Scientist: The target is a DUF5634 family protein from Bacillales: MEFQSREEVIRDLQKQMPSIMDEFDVEEIGVYEEEGEGNHYYMGYTVRKNGHVYMINTPYVKNDKKELTQAEETWTIQEEEGESKGYRSLNEVFQKINEKTLH

The starting minibinder is: RLFSKPRRERGNKMFFEIFMSKDGDLKFFLYLSDGRVIEASFRPGEIEEMKELLERLFEFIEEDDDDDDDFFDVIEWFFFIAESYIEQNQ

Every structure and effect here is computed, and none is measured.

True or false: swapping the binder's Met20 to Asp, Ser21 to His and Glu76 to Lys strengthens binding.

Colleague: False; predicted binding gets much weaker, and the model finds no reliable pose. In the parent, Met20 rests against the target's Met17 and Pro18 and pairs backbones with its Ile29. A charge probably suits that greasy patch poorly, though no swap is tested alone.

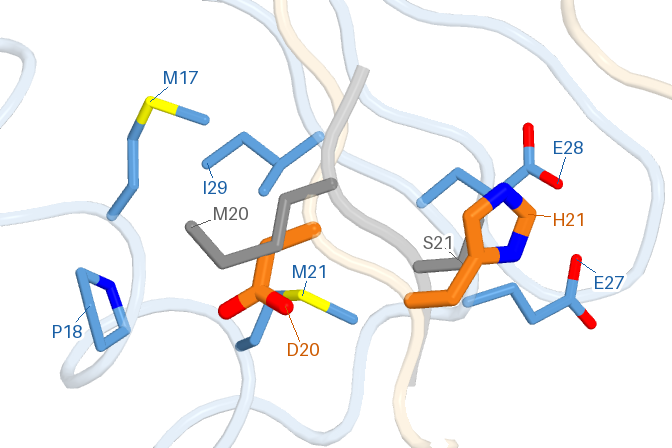
Met20 to Asp and Ser21 to His near the target's Met17, Pro18 and Glu28, with old side chains gray, new ones orange and target residues blue. These views use one predicted model apiece and draw its polar contacts as dashes; some don't hold up in repeat predictions, and the text doesn't count them.

Scientist: Does a variant with Phe3 to Ser, Phe19 to Glu, Glu76 to Leu and Ile81 to Val outperform the parent?

Colleague: No, it is predicted to underperform, with its placement uncertain. Both lost rings lay against the target's strands, Phe19 over Ile29, Gly30 and Thr46. Glutamate there would also sit near the target's Glu28, which may repel it.

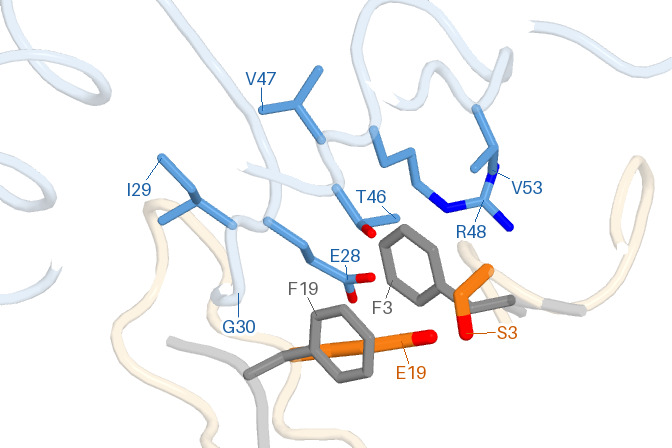
Phe3 to Ser and Phe19 to Glu, laid onto the parent's pose, near the target's Glu28, Gly30 and Thr46.

Scientist: Which way does binding move with Arg7 to His, Ser21 to Asp, Asp73 to Ser and Gln88 to Phe?

Colleague: Downward, in the prediction, with no trustworthy pose. The parent's Arg7 hydrogen-bonds to the backbone of target Glu33, and its Asp73 forms a salt bridge with target Arg6. Losing either could contribute.

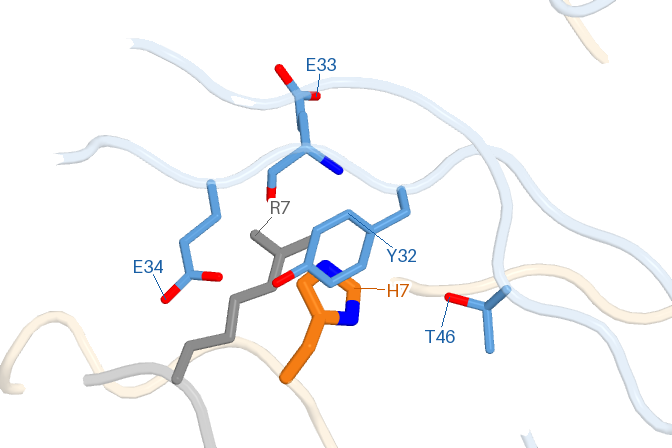
Arg7 to His, laid onto the parent's pose, near the target's Glu33 and Glu34.

Scientist: What verdict would you give Ile18 to Phe, Met20 to Ile and Trp77 to Phe?

Colleague: Favourable; predicted binding goes up, and this becomes the parent. Ile20 keeps the backbone pairing and nestles against the target's Met17, Met21 and Ile29. Its branched side chain generally suits a strand. Phe77 meets the target's Arg6 and Ile10, while Phe18 only grazes the surface. The binder also shifts, so the credit can't be divided.

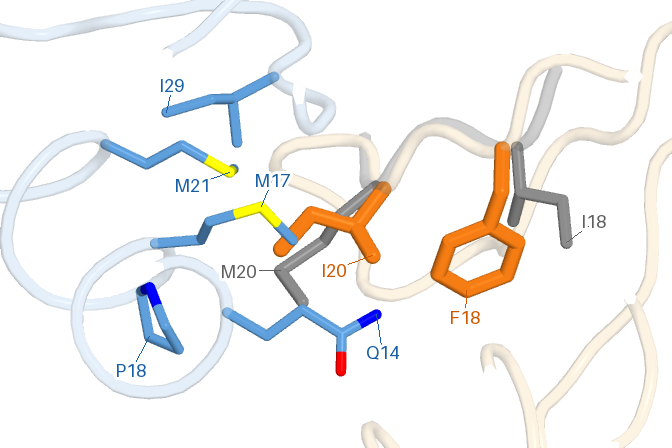
Met20 to Ile and Ile18 to Phe near the target's Met17, Met21 and Ile29.

Scientist: Phe19 to Leu, Tyr85 to Asn and Gln88 to Met: keep or toss?

Colleague: Toss; modelled binding worsens. Leu19 still covers what phenylalanine did, but Asn85 gives up tyrosine's packing against the target's Gln14, Met17 and Pro18, and Met88 leaves its Arg11. The lost helix contacts seem the likelier cost.

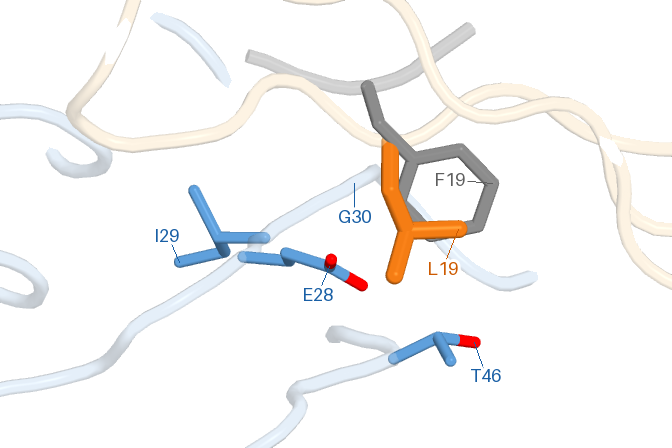
Phe19 to Leu near the target's Glu28, Ile29, Gly30 and Thr46.

Scientist: True or false: Arg7 to Ala, Ile20 to Leu, Lys22 to Arg and Gln88 to Leu strengthen binding.

Colleague: False; predicted binding falls sharply. Leu20 retains isoleucine's contacts, and Arg22 keeps the salt bridge to target Asp25. The binder's Ile81 loses target Ile10 and its Tyr85 loses target Met17, but that hardly explains so large a drop.

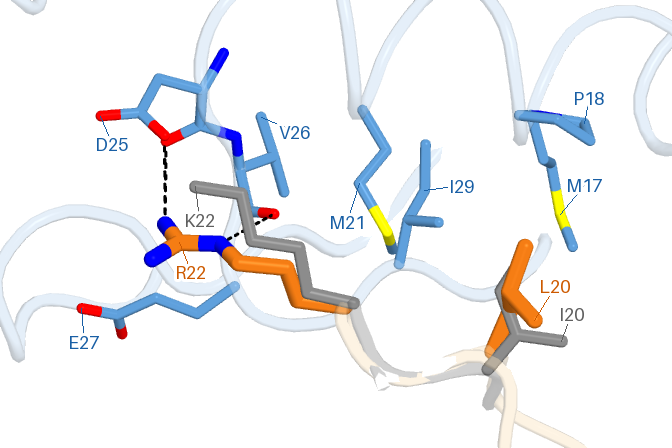
Ile20 to Leu and Lys22 to Arg near the target's Met17, Met21 and Asp25.

Scientist: Does combining Phe3 to Met, Lys22 to Ile, Phe77 to Ala and Phe80 to Val beat the parent?

Colleague: No, it is predicted to do far worse, with no dependable pose. Isoleucine cannot replace the lysine's salt bridge to target Asp25. Shrinking both helix rings presumably also uncovers the target's Arg6, Glu7 and Ile10.

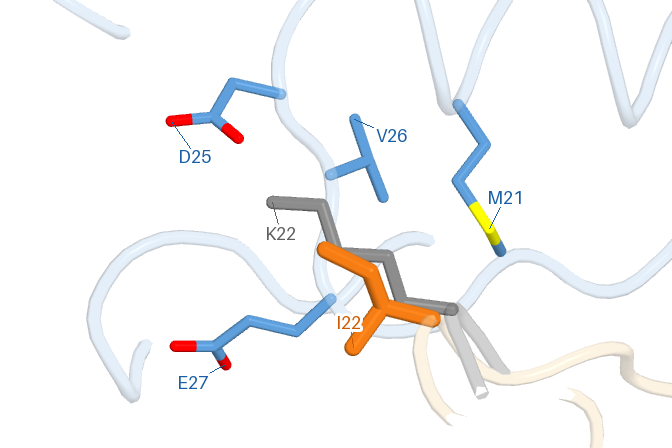
Lys22 to Ile near the target's Met21, Asp25 and Glu27.

Scientist: Where does binding go with Phe3 to Leu, Phe19 to Val and Asn89 to Met?

Colleague: Upward, by prediction, so these swaps carry forward. Val19 lies against the target's Glu28 and Gly30, while Leu3 and Met89 make little contact. The pose shifts: binder Lys13 forms a salt bridge with target Glu35, binder Glu17 hydrogen-bonds to target Thr46, and binder Phe18 reaches target Met17. The compact valine may let the strand settle differently.

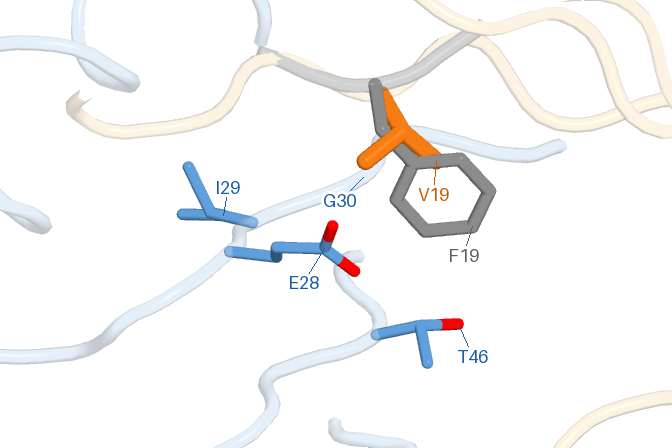
Phe19 to Val near the target's Glu28, Gly30 and Thr46.

Scientist: What is your verdict on Ser21 to Ala, Phe60 to Lys and Ile81 to Ser?

Colleague: Unfavourable; computed binding goes down. Ile81 packed against the target's Ile10, Gln14 and Val31, whereas serine offers only a backbone-mediated hydrogen bond with Gln14. Ala21 loosens from target Glu28. Position 60 stays off the interface, though lysine there might disturb the binder's fold.

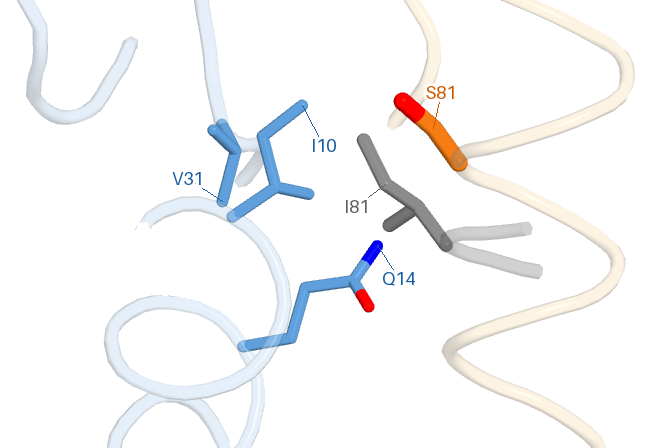
Ile81 to Ser near the target's Ile10, Gln14 and Val31.

Scientist: Keep or toss Arg7 to Val, Arg10 to Lys and Glu17 to Ser?

Colleague: Toss; predicted binding is much worse and the pose is unresolved. Neither arginine holds the target steadily in the parent. Glu17 lies across the target's Gly30 and Tyr32 and hydrogen-bonds to its Thr46, so serine may simply be too short.

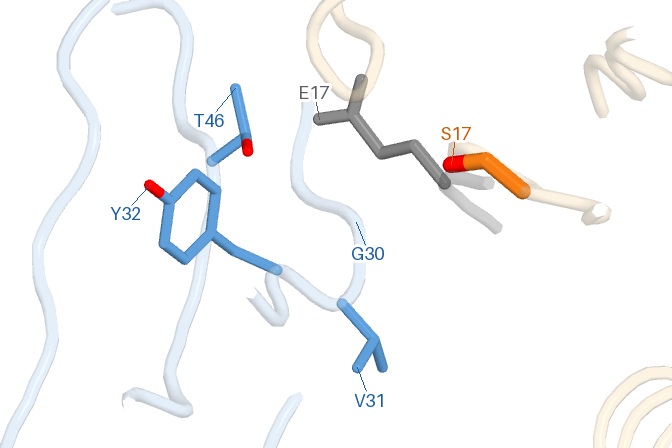
Glu17 to Ser near the target's Gly30, Tyr32 and Thr46.

Scientist: True or false: Lys5 to Arg, Arg8 to Lys and Leu53 to Thr improve binding.

Colleague: False; predicted binding is essentially unchanged, and the parent stays. Lys8 gives up arginine's salt bridge to target Glu34 and hydrogen bond to target Asn57, Arg5 leaves target Met55, and Thr53 makes no contact. Those particular loop contacts appear dispensable.

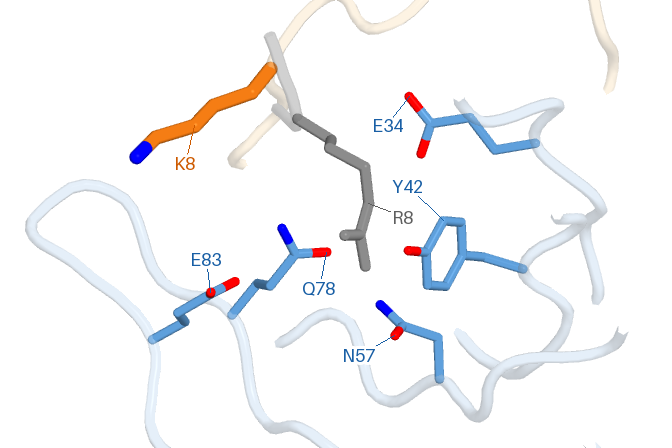
Arg8 to Lys near the target's Glu34, Tyr42 and Asn57.

Scientist: Does a variant with Glu9 to Arg, Asp25 to Thr, Asp69 to Glu and Glu76 to Ser outperform the parent?

Colleague: Yes, it is predicted to, and it becomes the parent. Glu9 had no steady partner, but Arg9 stretches along the target's Glu34 and Tyr42, hydrogen-bonds to Asn57 and Gln78, and forms a salt bridge with Glu83. The binder's Arg7 also engages target Gln78 to Glu80. The other swapped residues stay clear of the target, so Arg9 is the likeliest contributor, although shedding negative charge could help generally.

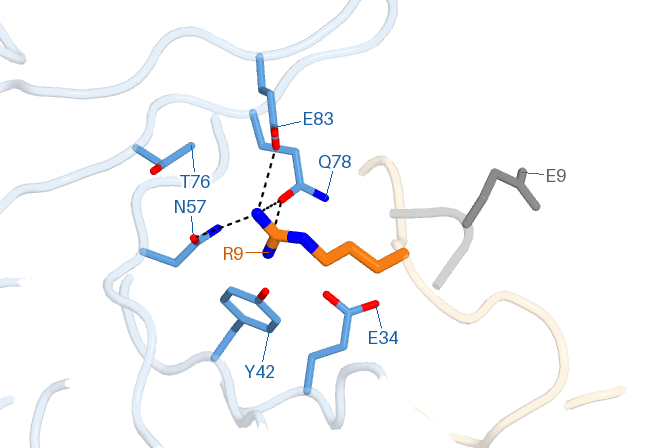
Glu9 to Arg near the target's Glu34, Tyr42, Asn57, Gln78 and Glu83.

Scientist: Which direction does binding take with Arg8 to Lys, Lys13 to Arg, Phe18 to Leu and Phe29 to Gln?

Colleague: Steeply downward in the model, with no convincing pose. Lys8 was tolerated earlier, and Arg13 keeps its charge. Suspicion falls on losing Phe18, which lay against the target's Met17 and Val31, or Phe29, which scarcely reaches the target but may support the binder's core.

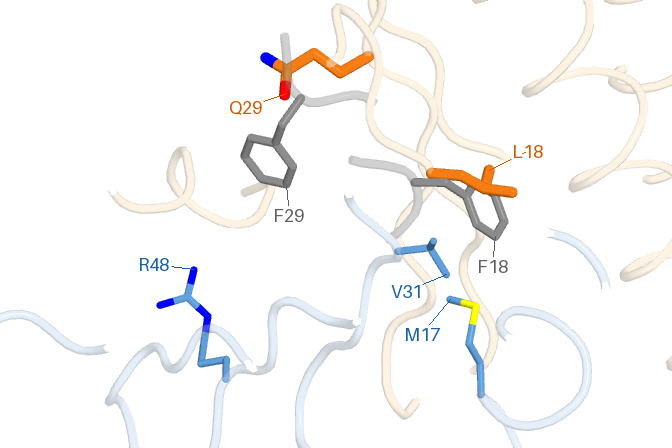
Phe18 to Leu and Phe29 to Gln near the target's Met17, Val31 and Arg48.

Scientist: How do you judge Ile20 to Leu, Lys22 to Arg and Ser84 to Phe?

Colleague: Very unfavourable; predicted binding drops a long way. Leu20 keeps its backbone pairing but slips off target Met17, as does the binder's Phe18. Arg22 still reaches target Asp25. Phe84 trades serine's hydrogen bond to target Gln14 for bulk against that helix, perhaps prying the neighbouring contacts apart.

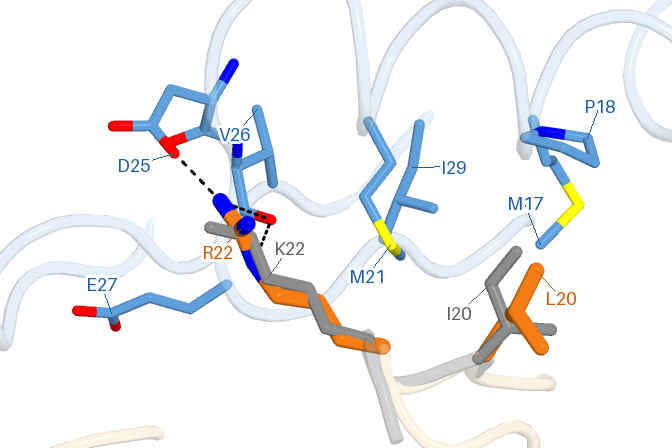
Ile20 to Leu and Lys22 to Arg near the target's Met17, Met21, Asp25 and Ile29.

Scientist: Ser21 to Ala, Phe80 to Leu and Ser84 to Phe: keep or toss?

Colleague: Toss; computed binding worsens greatly. Leu80 keeps the same partners, but the serines' hydrogen bonds to the target's Glu28 and Gln14 vanish. Phe84 now lies on target Met17, which the binder's Phe18 again loses, consistent with crowding.

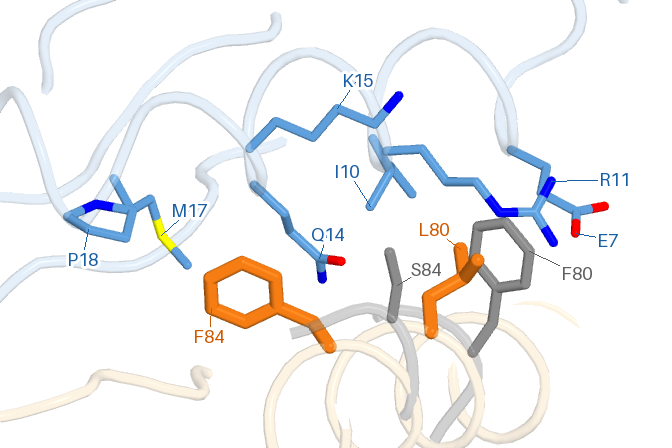
Phe80 to Leu and Ser84 to Phe near the target's Ile10, Gln14 and Met17.

Scientist: True or false: Arg9 to Gln, Ile20 to Leu and Lys27 to Thr strengthen binding.

Colleague: False; predicted binding is far weaker, and the binder shifts. Gln9 merely brushes target Glu34, abandoning the arginine's network. Thr27 loses the salt bridge to target Glu28, and Leu20 trades packing against the target's Met21 and Ile29 for Pro18. Each could contribute.

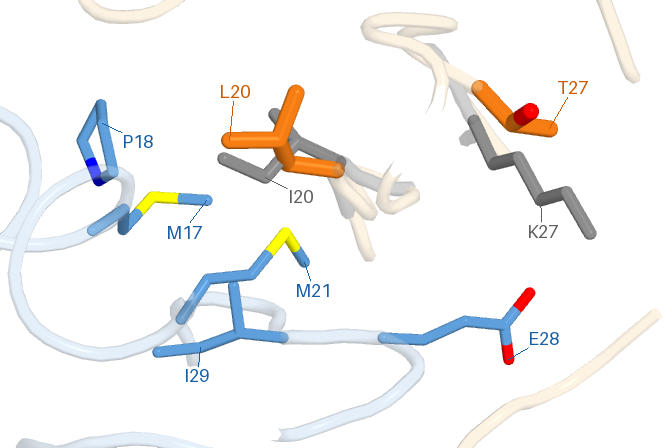
Ile20 to Leu and Lys27 to Thr near the target's Met17, Met21, Glu28 and Ile29.

Scientist: Which design comes out best overall?

Colleague: The variant that introduced Arg9. It is predicted to bind far better than the start, with a confidently modelled interface: RLLSKPRRRRGNKMFFEFVISKDGTLKFFLYLSDGRVIEASFRPGEIEEMKELLERLFEFIEEDDDDDEDFFDVISFFFFIAESYIEQMQ

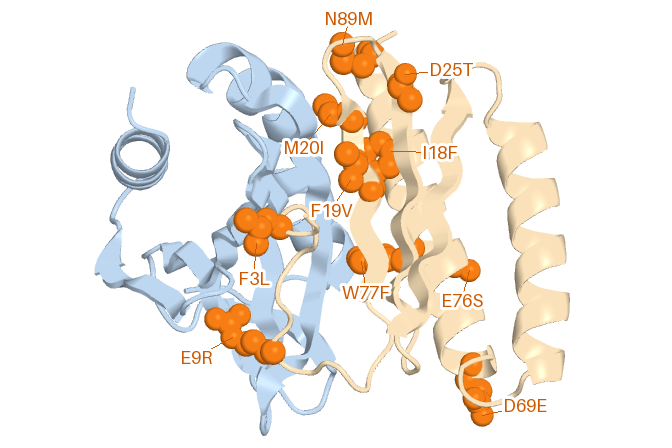
The whole final complex, with the target pale blue, the binder pale orange and side chains that differ from the start as orange spheres.

Scientist: So what does this target want from a binder?

Colleague: The predictions favour a strand whose positions 18 and 20 pair backbones with the target's Val31 and Ile29. Phe18 and Ile20 cover target Met17, with a compact Val19 between them. On the binder's helix, hydrophobic Phe77, Phe80 and Ile81 gather around target Ile10, while a small, polar Ser84 meets target Gln14.

Around that core, they favour complementary charges and hydrogen bonds. Binder Arg9 reaches target Glu83, and the lysines at 13, 22 and 27 meet the target's Glu35, Asp25 and Glu28. Binder Glu17 and Asp73 pair with the target's Arg48 and Arg6, and binder Ser21 hydrogen-bonds to target Glu28.

They disfavour acids at binder positions 19 to 21, smaller side chains on the helix's hydrophobic face, and a bulky ring at 84. Even leucine at 20 appears only in variants predicted to be much weaker. Because the swaps always come in groups, each of these preferences remains an inference.